The target is a bacterial protein known as secretion system C-terminal sorting domain-containing protein.

Target sequence: MLYLDDMQTDIVVPVNEETNKLPNKFLLSQNYPNPFNPTTTIKYTIQTPLNHPFAKRGNTRGIPISLKVYDVLGREVATLVNKKQKPGAYKVEFNASNLPSGVYLYKLKAGSFVQVKKMILLK

Starting nanobody binder, numbered sequentially along the chain: EVQLVESGGGLVQPGRSLTLSCAASGFTSGIDLTGWYRQAPGKQRELVAAIVNGKPAYADSVKGRFTISRDNAKNSIYLQMNSLRPEDTALYYCAAMDEYNVEKLYWGQGTQVTVSS

A model of the two together, with the target as the first chain:
Amino acid sequence: MLYLDDMQTDIVVPVNEETNKLPNKFLLSQNYPNPFNPTTTIKYTIQTPLNHPFAKRGNTRGIPISLKVYDVLGREVATLVNKKQKPGAYKVEFNASNLPSGVYLYKLKAGSFVQVKKMILLK
Amino acid sequence: EVQLVESGGGLVQPGRSLTLSCAASGFTSGIDLTGWYRQAPGKQRELVAAIVNGKPAYADSVKGRFTISRDNAKNSIYLQMNSLRPEDTALYYCAAMDEYNVEKLYWGQGTQVTVSS
């Protein structure tokens, strides 16, 4: 099942010959490069709900996804993703040219899944 | 209780050197000293040097002039500042982050560095 190609809003996910298998877990990856200046890539995966035997929906409709960036005082400084997304693997580019050097947090919220990681901007 | 104490600031002429020290206490383990920040008047606080995965990293404006080092036995980090310029004038802070609470950054009170002829 391939729904990534009709989601050409903010993200293009490269496809190679084995990359179309559906993810079996949510995951937020460490940004790369880190430290970065001023751009970095954040990758994440959205779990396939089809493993739930109680789910009579059966389809892989999108779930609410947010990927937001905060400073160390908890102030939101960017929103990178805020939309429904289908199961799959994603990457997003973050450009921090308008932010001071420092530690930043990026938070993925995917339905009830939440994960936070830190990244280091050194301009 | 976590405490960070910066020292070594002062008034110096352009081209001179200073060494800043930061002593951390109140951490038992998992101290992740994130590095040195500075805040010039009217500007945002910015990271200038850090130790990332055991390796030093520097902002472009200080690379080649500043050297960060760490003494884990003393829970201390240092900033050797060579070839100081007037634009390095700022209040300098060290910062630390708890490995288990990545949302909380601890600051010292800062040490003033003034570079002026």

All structures and outcomes below are computed with a structural model, so they are plausible predictions that no measurement has confirmed.

The first mutant changes binder Val102 to Ile in CDR3, where the valine rests against target Leu105. Predicted affinity is higher, and this mutant becomes the running best. Isoleucine keeps the contact with target Leu105 and also reaches Val116 and Lys117 on a target strand. Its extra carbon probably lets it cover nonpolar surface that lies just beyond the reach of valine.

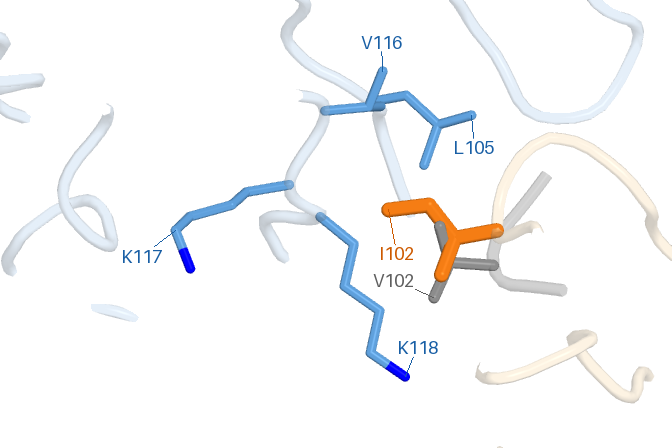
Binder Val102 to Ile, with the old side chain in gray, the new one in orange, and target Leu105, Val116, Lys117 and Lys118 in blue. The close-ups each come from a single predicted structure, whose polar contacts are dashed; the text counts only contacts that most of the models share.

Also in CDR3, binder Met97 lies against target Val103 and Lys118. Changing Met97 to Trp is predicted to be harmless but brings no clear gain, so methionine stays. Tryptophan retains both partners and adds target Val72 and Leu105. The site seems to have room for a large ring, though the cost of fitting it may cancel the benefit of the added surface.

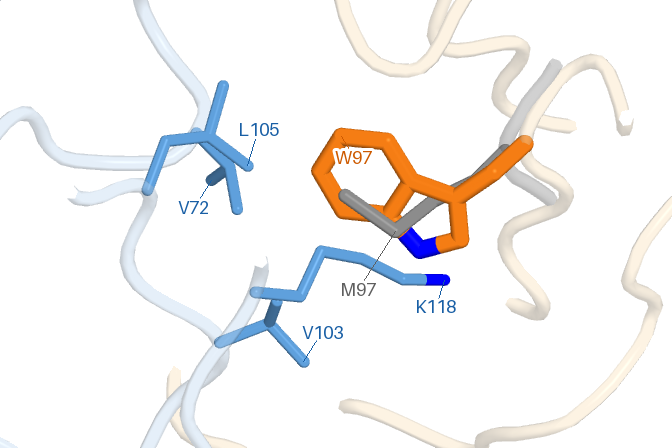
Binder Met97 to Trp, shown with target Val72, Val103, Leu105 and Lys118.

In the binder's CDR2, Val52 to Ser replaces a side chain that touches target Pro35 and Ile120. Predicted affinity is much lower than for the running best. The model no longer places the binder on the target with confidence, so there are no new contacts to interpret. A likely explanation is that serine gives up valine's nonpolar packing and offers no strong interaction in return.

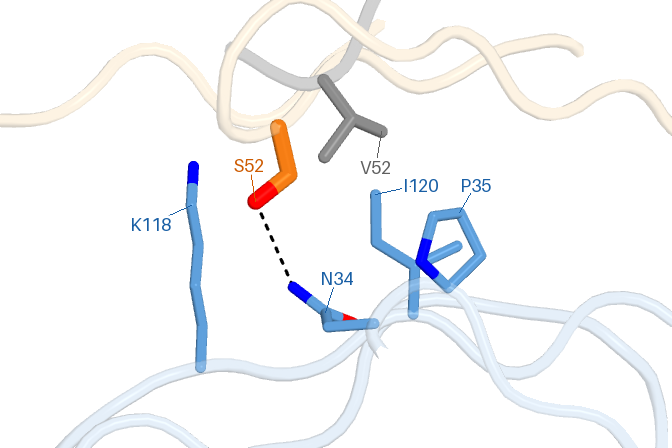
Binder Val52 to Ser, with target Asn34, Pro35, Lys118 and Ile120.

The binder has its own Leu105, in CDR3, which contacts target Val72. Changing this Leu105 to Lys is predicted to be very harmful. Lysine still touches Val72 and also reaches target Leu105, while binder Trp107 picks up target Leu73. These partners are all hydrophobic, so the penalty probably comes from drawing a charged group out of water into nonpolar surroundings. Added contacts can coexist with a poor chemical match.

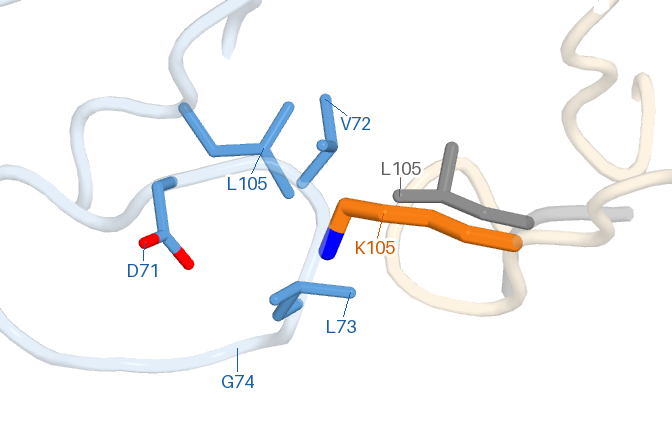
Binder Leu105 to Lys, beside target Asp71, Val72, Leu73, Gly74 and Leu105.

Binder Val52 to Leu puts a longer hydrophobic side chain where valine meets target Pro35 and Ile120. This mutant has lower predicted affinity, and valine is retained. Leucine preserves both contacts and extends to target Asn34, so the contacts alone do not explain the decline. Its size or shape may fit less comfortably against this target loop.

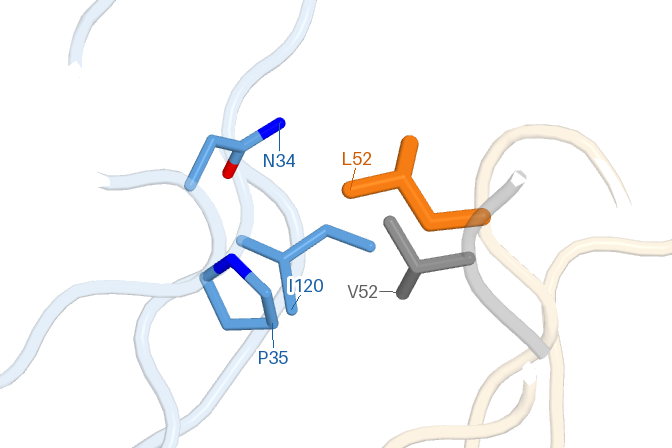
Binder Val52 to Leu, with target Asn34, Pro35 and Ile120.

Binder Ala57, in CDR2, only grazes target Pro35 and Leu122. The substitution Ala57 to Ile is predicted to be harmful. Isoleucine settles against target Leu122, but binder Leu47 loses its packing with target Gly102 and Leu122, and binder Val52 loses target Pro35. The larger side chain appears to make its own contact at the expense of its neighbors.

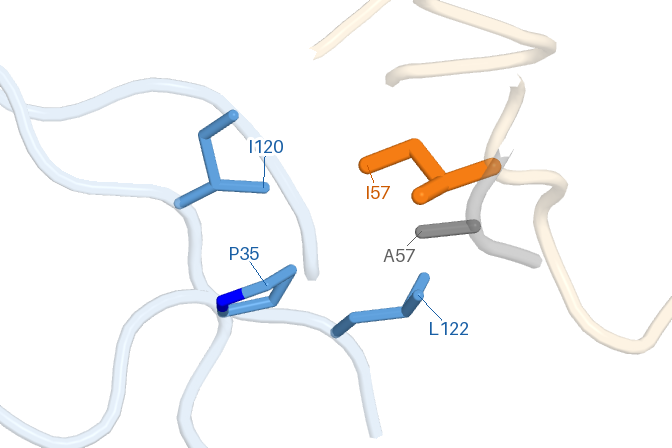
Binder Ala57 to Ile, shown with target Pro35, Ile120 and Leu122.

Binder Met97 to Ile alters the shape of the hydrophobic residue lying on target Val103 and Lys118. The result is a much lower predicted affinity, and no reliable bound arrangement emerges. Isoleucine branches at the beta carbon, right beside the backbone, whereas methionine and the tolerated tryptophan do not. Bulk at that point may disturb the CDR3 conformation or its approach to the target.

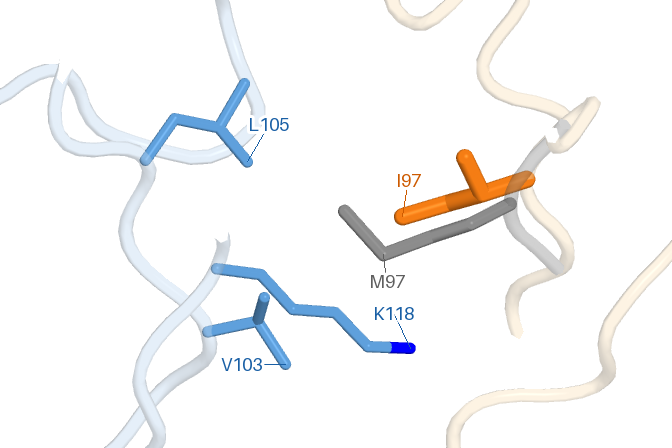
Binder Met97 to Ile, with the mutant laid onto the earlier design's pose beside target Val103, Leu105 and Lys118.

The next mutant changes binder Ala59 to His, at a CDR2 position that lightly brushes target Leu122 and Lys123. Predicted affinity is essentially unchanged, and the running best keeps alanine. Histidine lies against target Lys123 and forms a hydrogen bond to its backbone. That lysine ends the target chain as modelled, and a hydrogen bond there may do little more than replace one with water.

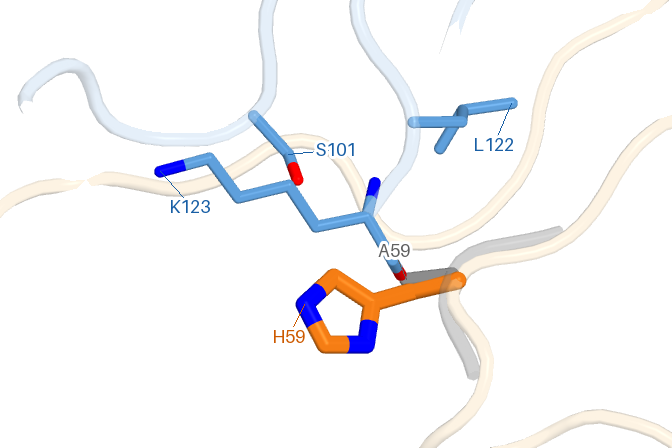
Binder Ala59 to His, with target Ser101, Leu122 and Lys123.

Binder Ala57 to Phe introduces an aromatic ring where a methyl group skims target Pro35 and Leu122. The substitution is predicted to be very harmful, and the model cannot settle on a convincing complex. As with isoleucine here, crowding is the likely cause. A residue that makes little contact does not necessarily have empty space around it.

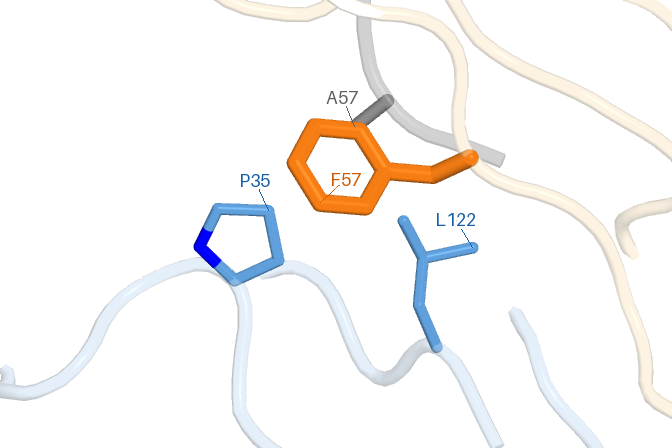
Binder Ala57 to Phe, beside target Pro35 and Leu122.

In the running best, binder Ile102 touches target Leu105, Val116 and Lys117. Changing Ile102 to Leu leaves predicted affinity about the same, so isoleucine stays. Leucine holds those partners and adds target Lys118, which also forms a salt bridge with binder Glu99. These additions bring no evident advantage, suggesting that either isomer covers the nonpolar patch adequately.

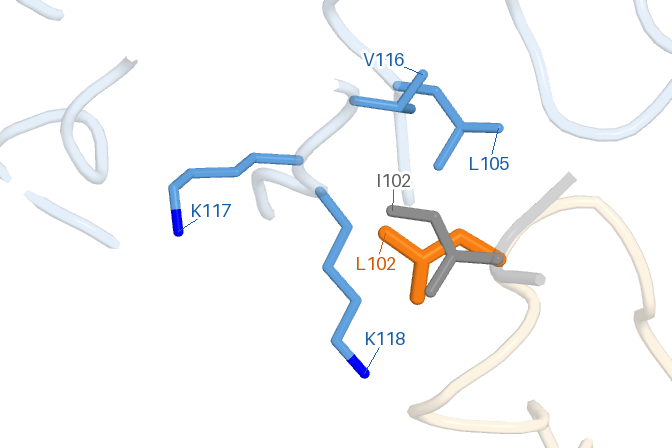
Binder Ile102 to Leu, with target Leu105, Val116, Lys117 and Lys118.

Binder Ile102 to Glu places an acid at the same patch of target Leu105, Val116 and Lys117. Predicted affinity is far lower. Glutamate makes only glancing contact with target Leu105 and Lys118, and it forms no salt bridge despite the nearby lysines. This position seems to depend on hydrophobic packing, which a carboxylate cannot supply.

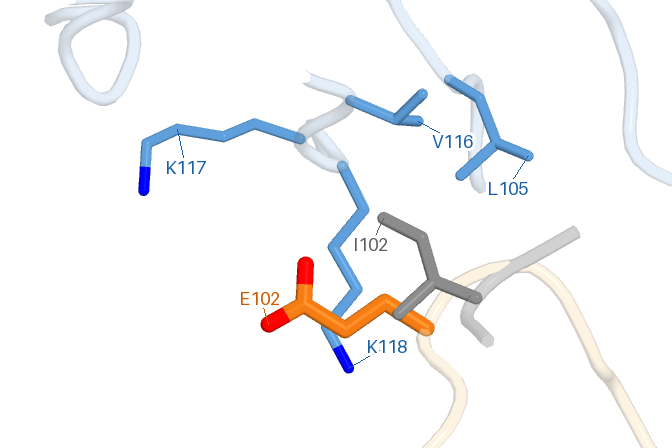
Binder Ile102 to Glu, with target Leu105, Val116, Lys117 and Lys118.

Back in CDR2, binder Ala57 to Leu replaces the small residue at the edge of target Pro35 and Leu122. The change is predicted to be harmful. Leucine contacts target Gly102 and Leu122, and the binder shifts on the target, bringing its Trp107 against target Leu73. Meanwhile binder Leu47 loses its packing with target Ser101 and Leu122, and binder Val52 parts from target Pro35. Making room for leucine apparently disrupts a better arrangement.

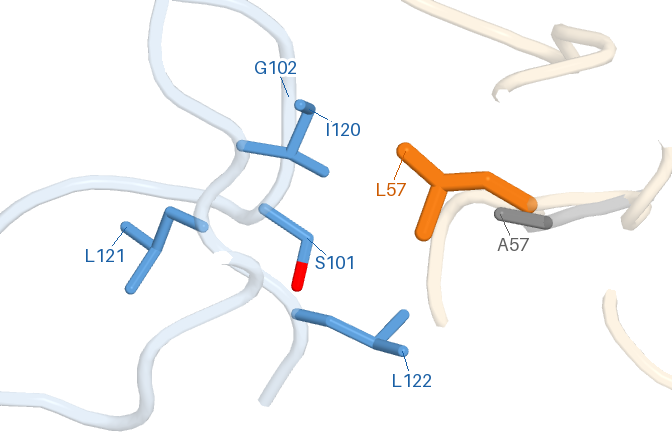
Binder Ala57 to Leu, with the old binder laid onto the new pose beside target Ser101, Gly102, Ile120, Leu121 and Leu122.

Binder Leu105 to Asp puts a short acidic side chain in place of the leucine on target Val72. Predicted affinity is lower than for the running best. Aspartate still touches Val72, so the difference probably lies in the chemistry of the contact. Together with the lysine mutant, this suggests that a charge of either sign is a poor partner for this nonpolar spot.

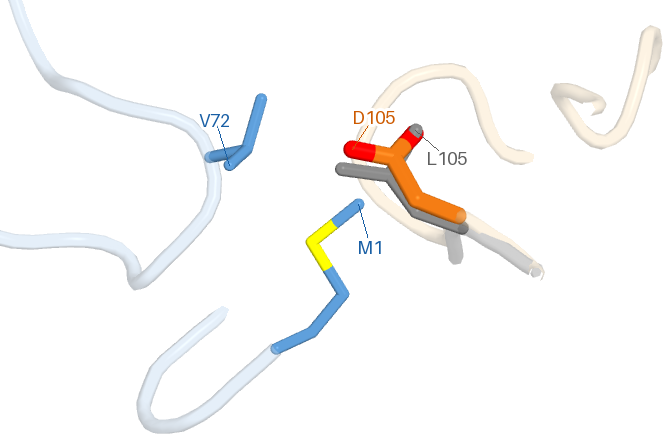
Binder Leu105 to Asp, with the old binder laid onto the new pose and target Met1 and Val72 drawn.

Binder Tyr58, in CDR2, makes only marginal contact with target Leu122. Changing Tyr58 to Arg is predicted to be harmless, with no real benefit, and it is not carried forward. Arginine is just as loosely associated with Leu122. Since such different side chains fare alike, this one probably contributes little to the interface.

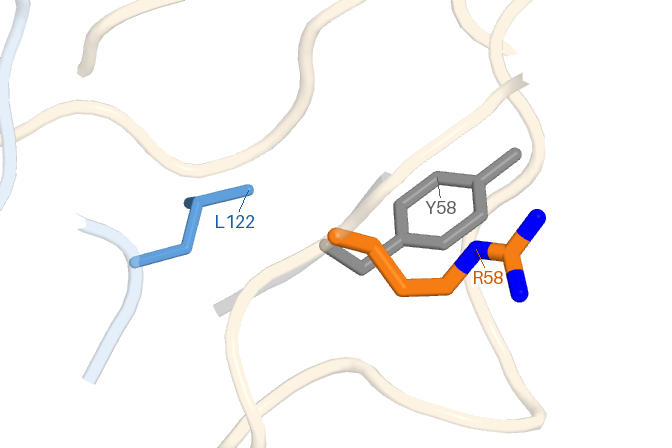
Binder Tyr58 to Arg, shown with target Leu122.

Binder Met97 to Gly removes the side chain that rests on target Val103 and Lys118. The mutant's predicted affinity is lower. Glycine has no consistent contact with the target, and binder Ile102 also loses touch with target Leu105. Methionine may therefore both cover target surface and support the rest of CDR3, which glycine would leave more flexible.

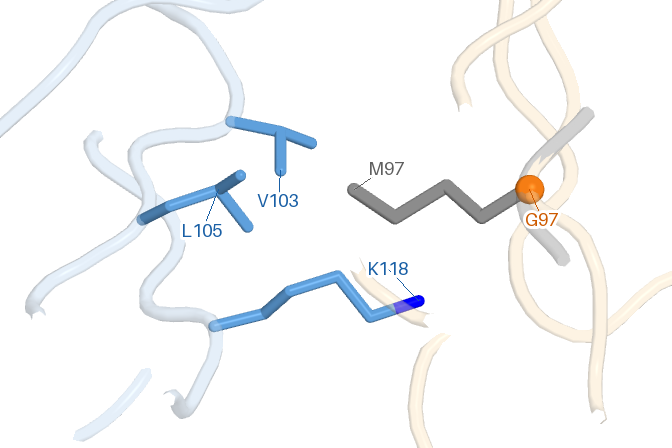
Binder Met97 to Gly, with target Val103, Leu105 and Lys118.

Binder Ala57 to Met brings a flexible, unbranched chain to the position that just reaches target Pro35 and Leu122. Predicted affinity is much lower, and the binder's placement becomes uncertain. Branched, aromatic and flexible replacements have all fared worse than alanine, which points to size as the shared problem.

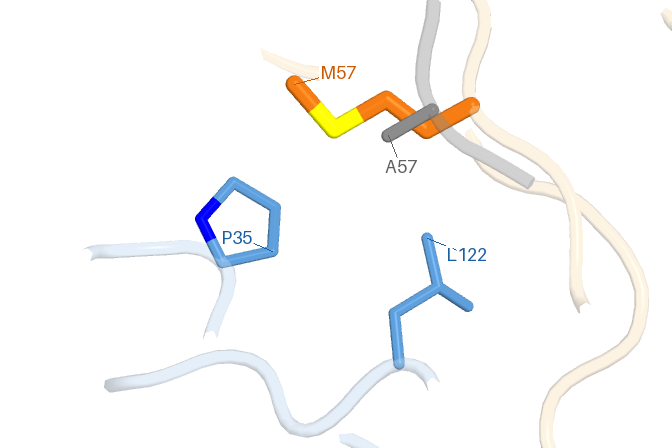
Binder Ala57 to Met, beside target Pro35 and Leu122.

Binder Val52 to Thr exchanges a methyl group for a hydroxyl in the side chain touching target Pro35 and Ile120. This substitution is predicted to be very harmful, and it yields no trustworthy model of the complex. Because threonine is so close to valine in shape, polarity is the likely cause. As with serine, a neutral hydroxyl seems unable to repay the loss of nonpolar contact.

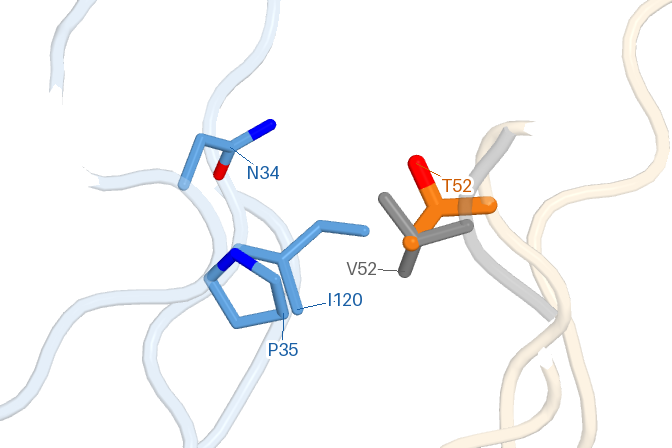
Binder Val52 to Thr, with target Asn34, Pro35 and Ile120.

Binder Val52 to Asp sets a negative charge where valine meets target Pro35 and Ile120. Predicted affinity is much higher, and this mutant, which also carries Ile102, becomes the running best. Aspartate gives up Pro35, stays against Ile120 and forms a salt bridge with target Lys118. Binder Leu33 now packs against target Val103, Lys118 and Ile120, although binder Met97 loses target Val103 and binder Ile102 loses target Leu105.

The charge pair probably supplies what serine, threonine and leucine cannot, and the new Leu33 packing may add to the gain. Poor results with neutral polar residues therefore need not rule out a charged one when an opposite charge is within reach.

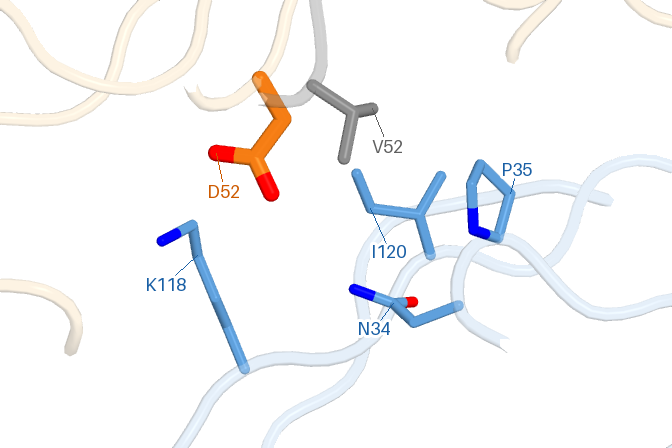
Binder Val52 to Asp, with target Asn34, Pro35, Lys118 and Ile120.

On this background, binder Leu105 to Met changes the CDR3 residue that contacts target Val72. The substitution is predicted to be helpful and joins the running best. Methionine keeps Val72 and extends to target Val103, while binder Met97 regains target Val103 and binder Ile102 regains target Leu105. A longer, flexible side chain seems to fit this hydrophobic surface well, without the charge that lysine or aspartate brings.

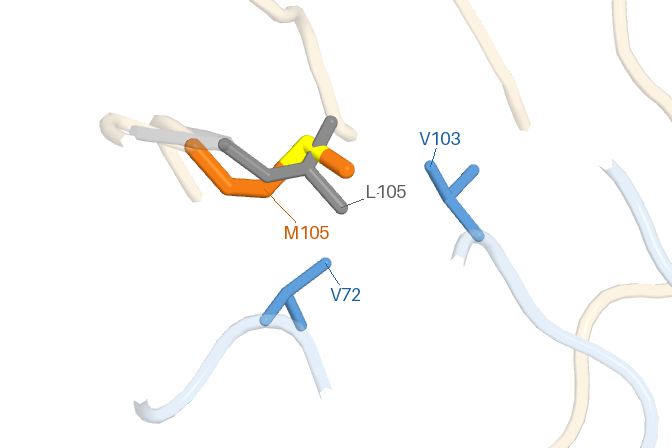
Binder Leu105 to Met, beside target Val72 and Val103.

The best design overall combines Val52 to Asp, Val102 to Ile and Leu105 to Met. Its predicted affinity is much higher than that of the starting nanobody, and its interface is modelled with confidence.

Final sequence: EVQLVESGGGLVQPGRSLTLSCAASGFTSGIDLTGWYRQAPGKQRELVAAIDNGKPAYADSVKGRFTISRDNAKNSIYLQMNSLRPEDTALYYCAAMDEYNIEKMYWGQGTQVTVSS

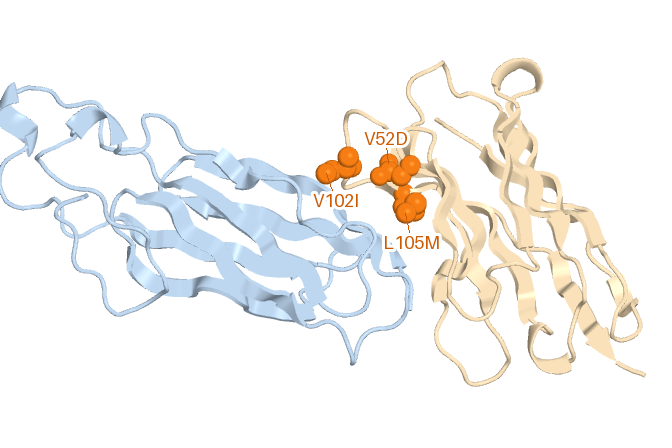
The whole final complex, with the target in pale blue, the binder in pale orange and the side chains that differ from the start as orange spheres.

For this target, the predictions favor a binder that pairs acids with target Lys118 and covers the neighboring nonpolar surface. Binder Asp32 and Asp52 both form salt bridges to that lysine, while binder Leu33 lies against it and against target Val103 and Ile120. In CDR3, the favored side chains are hydrophobic: methionine or tryptophan at 97, isoleucine or leucine at 102 for target Leu105, Val116 and Lys117, and methionine at 105 for target Val72 and Val103.

The binder's framework also carries part of the modelled interface. Its Tyr37 forms a hydrogen bond to the backbone of target Val103, its Gln44 rests on target Pro100, and its Leu47 and Asp60 make backbone hydrogen bonds with target Ser101 and Lys123, respectively. These positions, like binder 32 and 33, are not varied here, so their side-chain preferences remain untested.

The predictions favor keeping binder position 57 as small as alanine, and they show no benefit from the substitutions tried at 58 and 59. They argue against charge at binder position 105, glutamate at 102, isoleucine or glycine at 97, and a small hydroxyl-bearing residue or leucine at 52.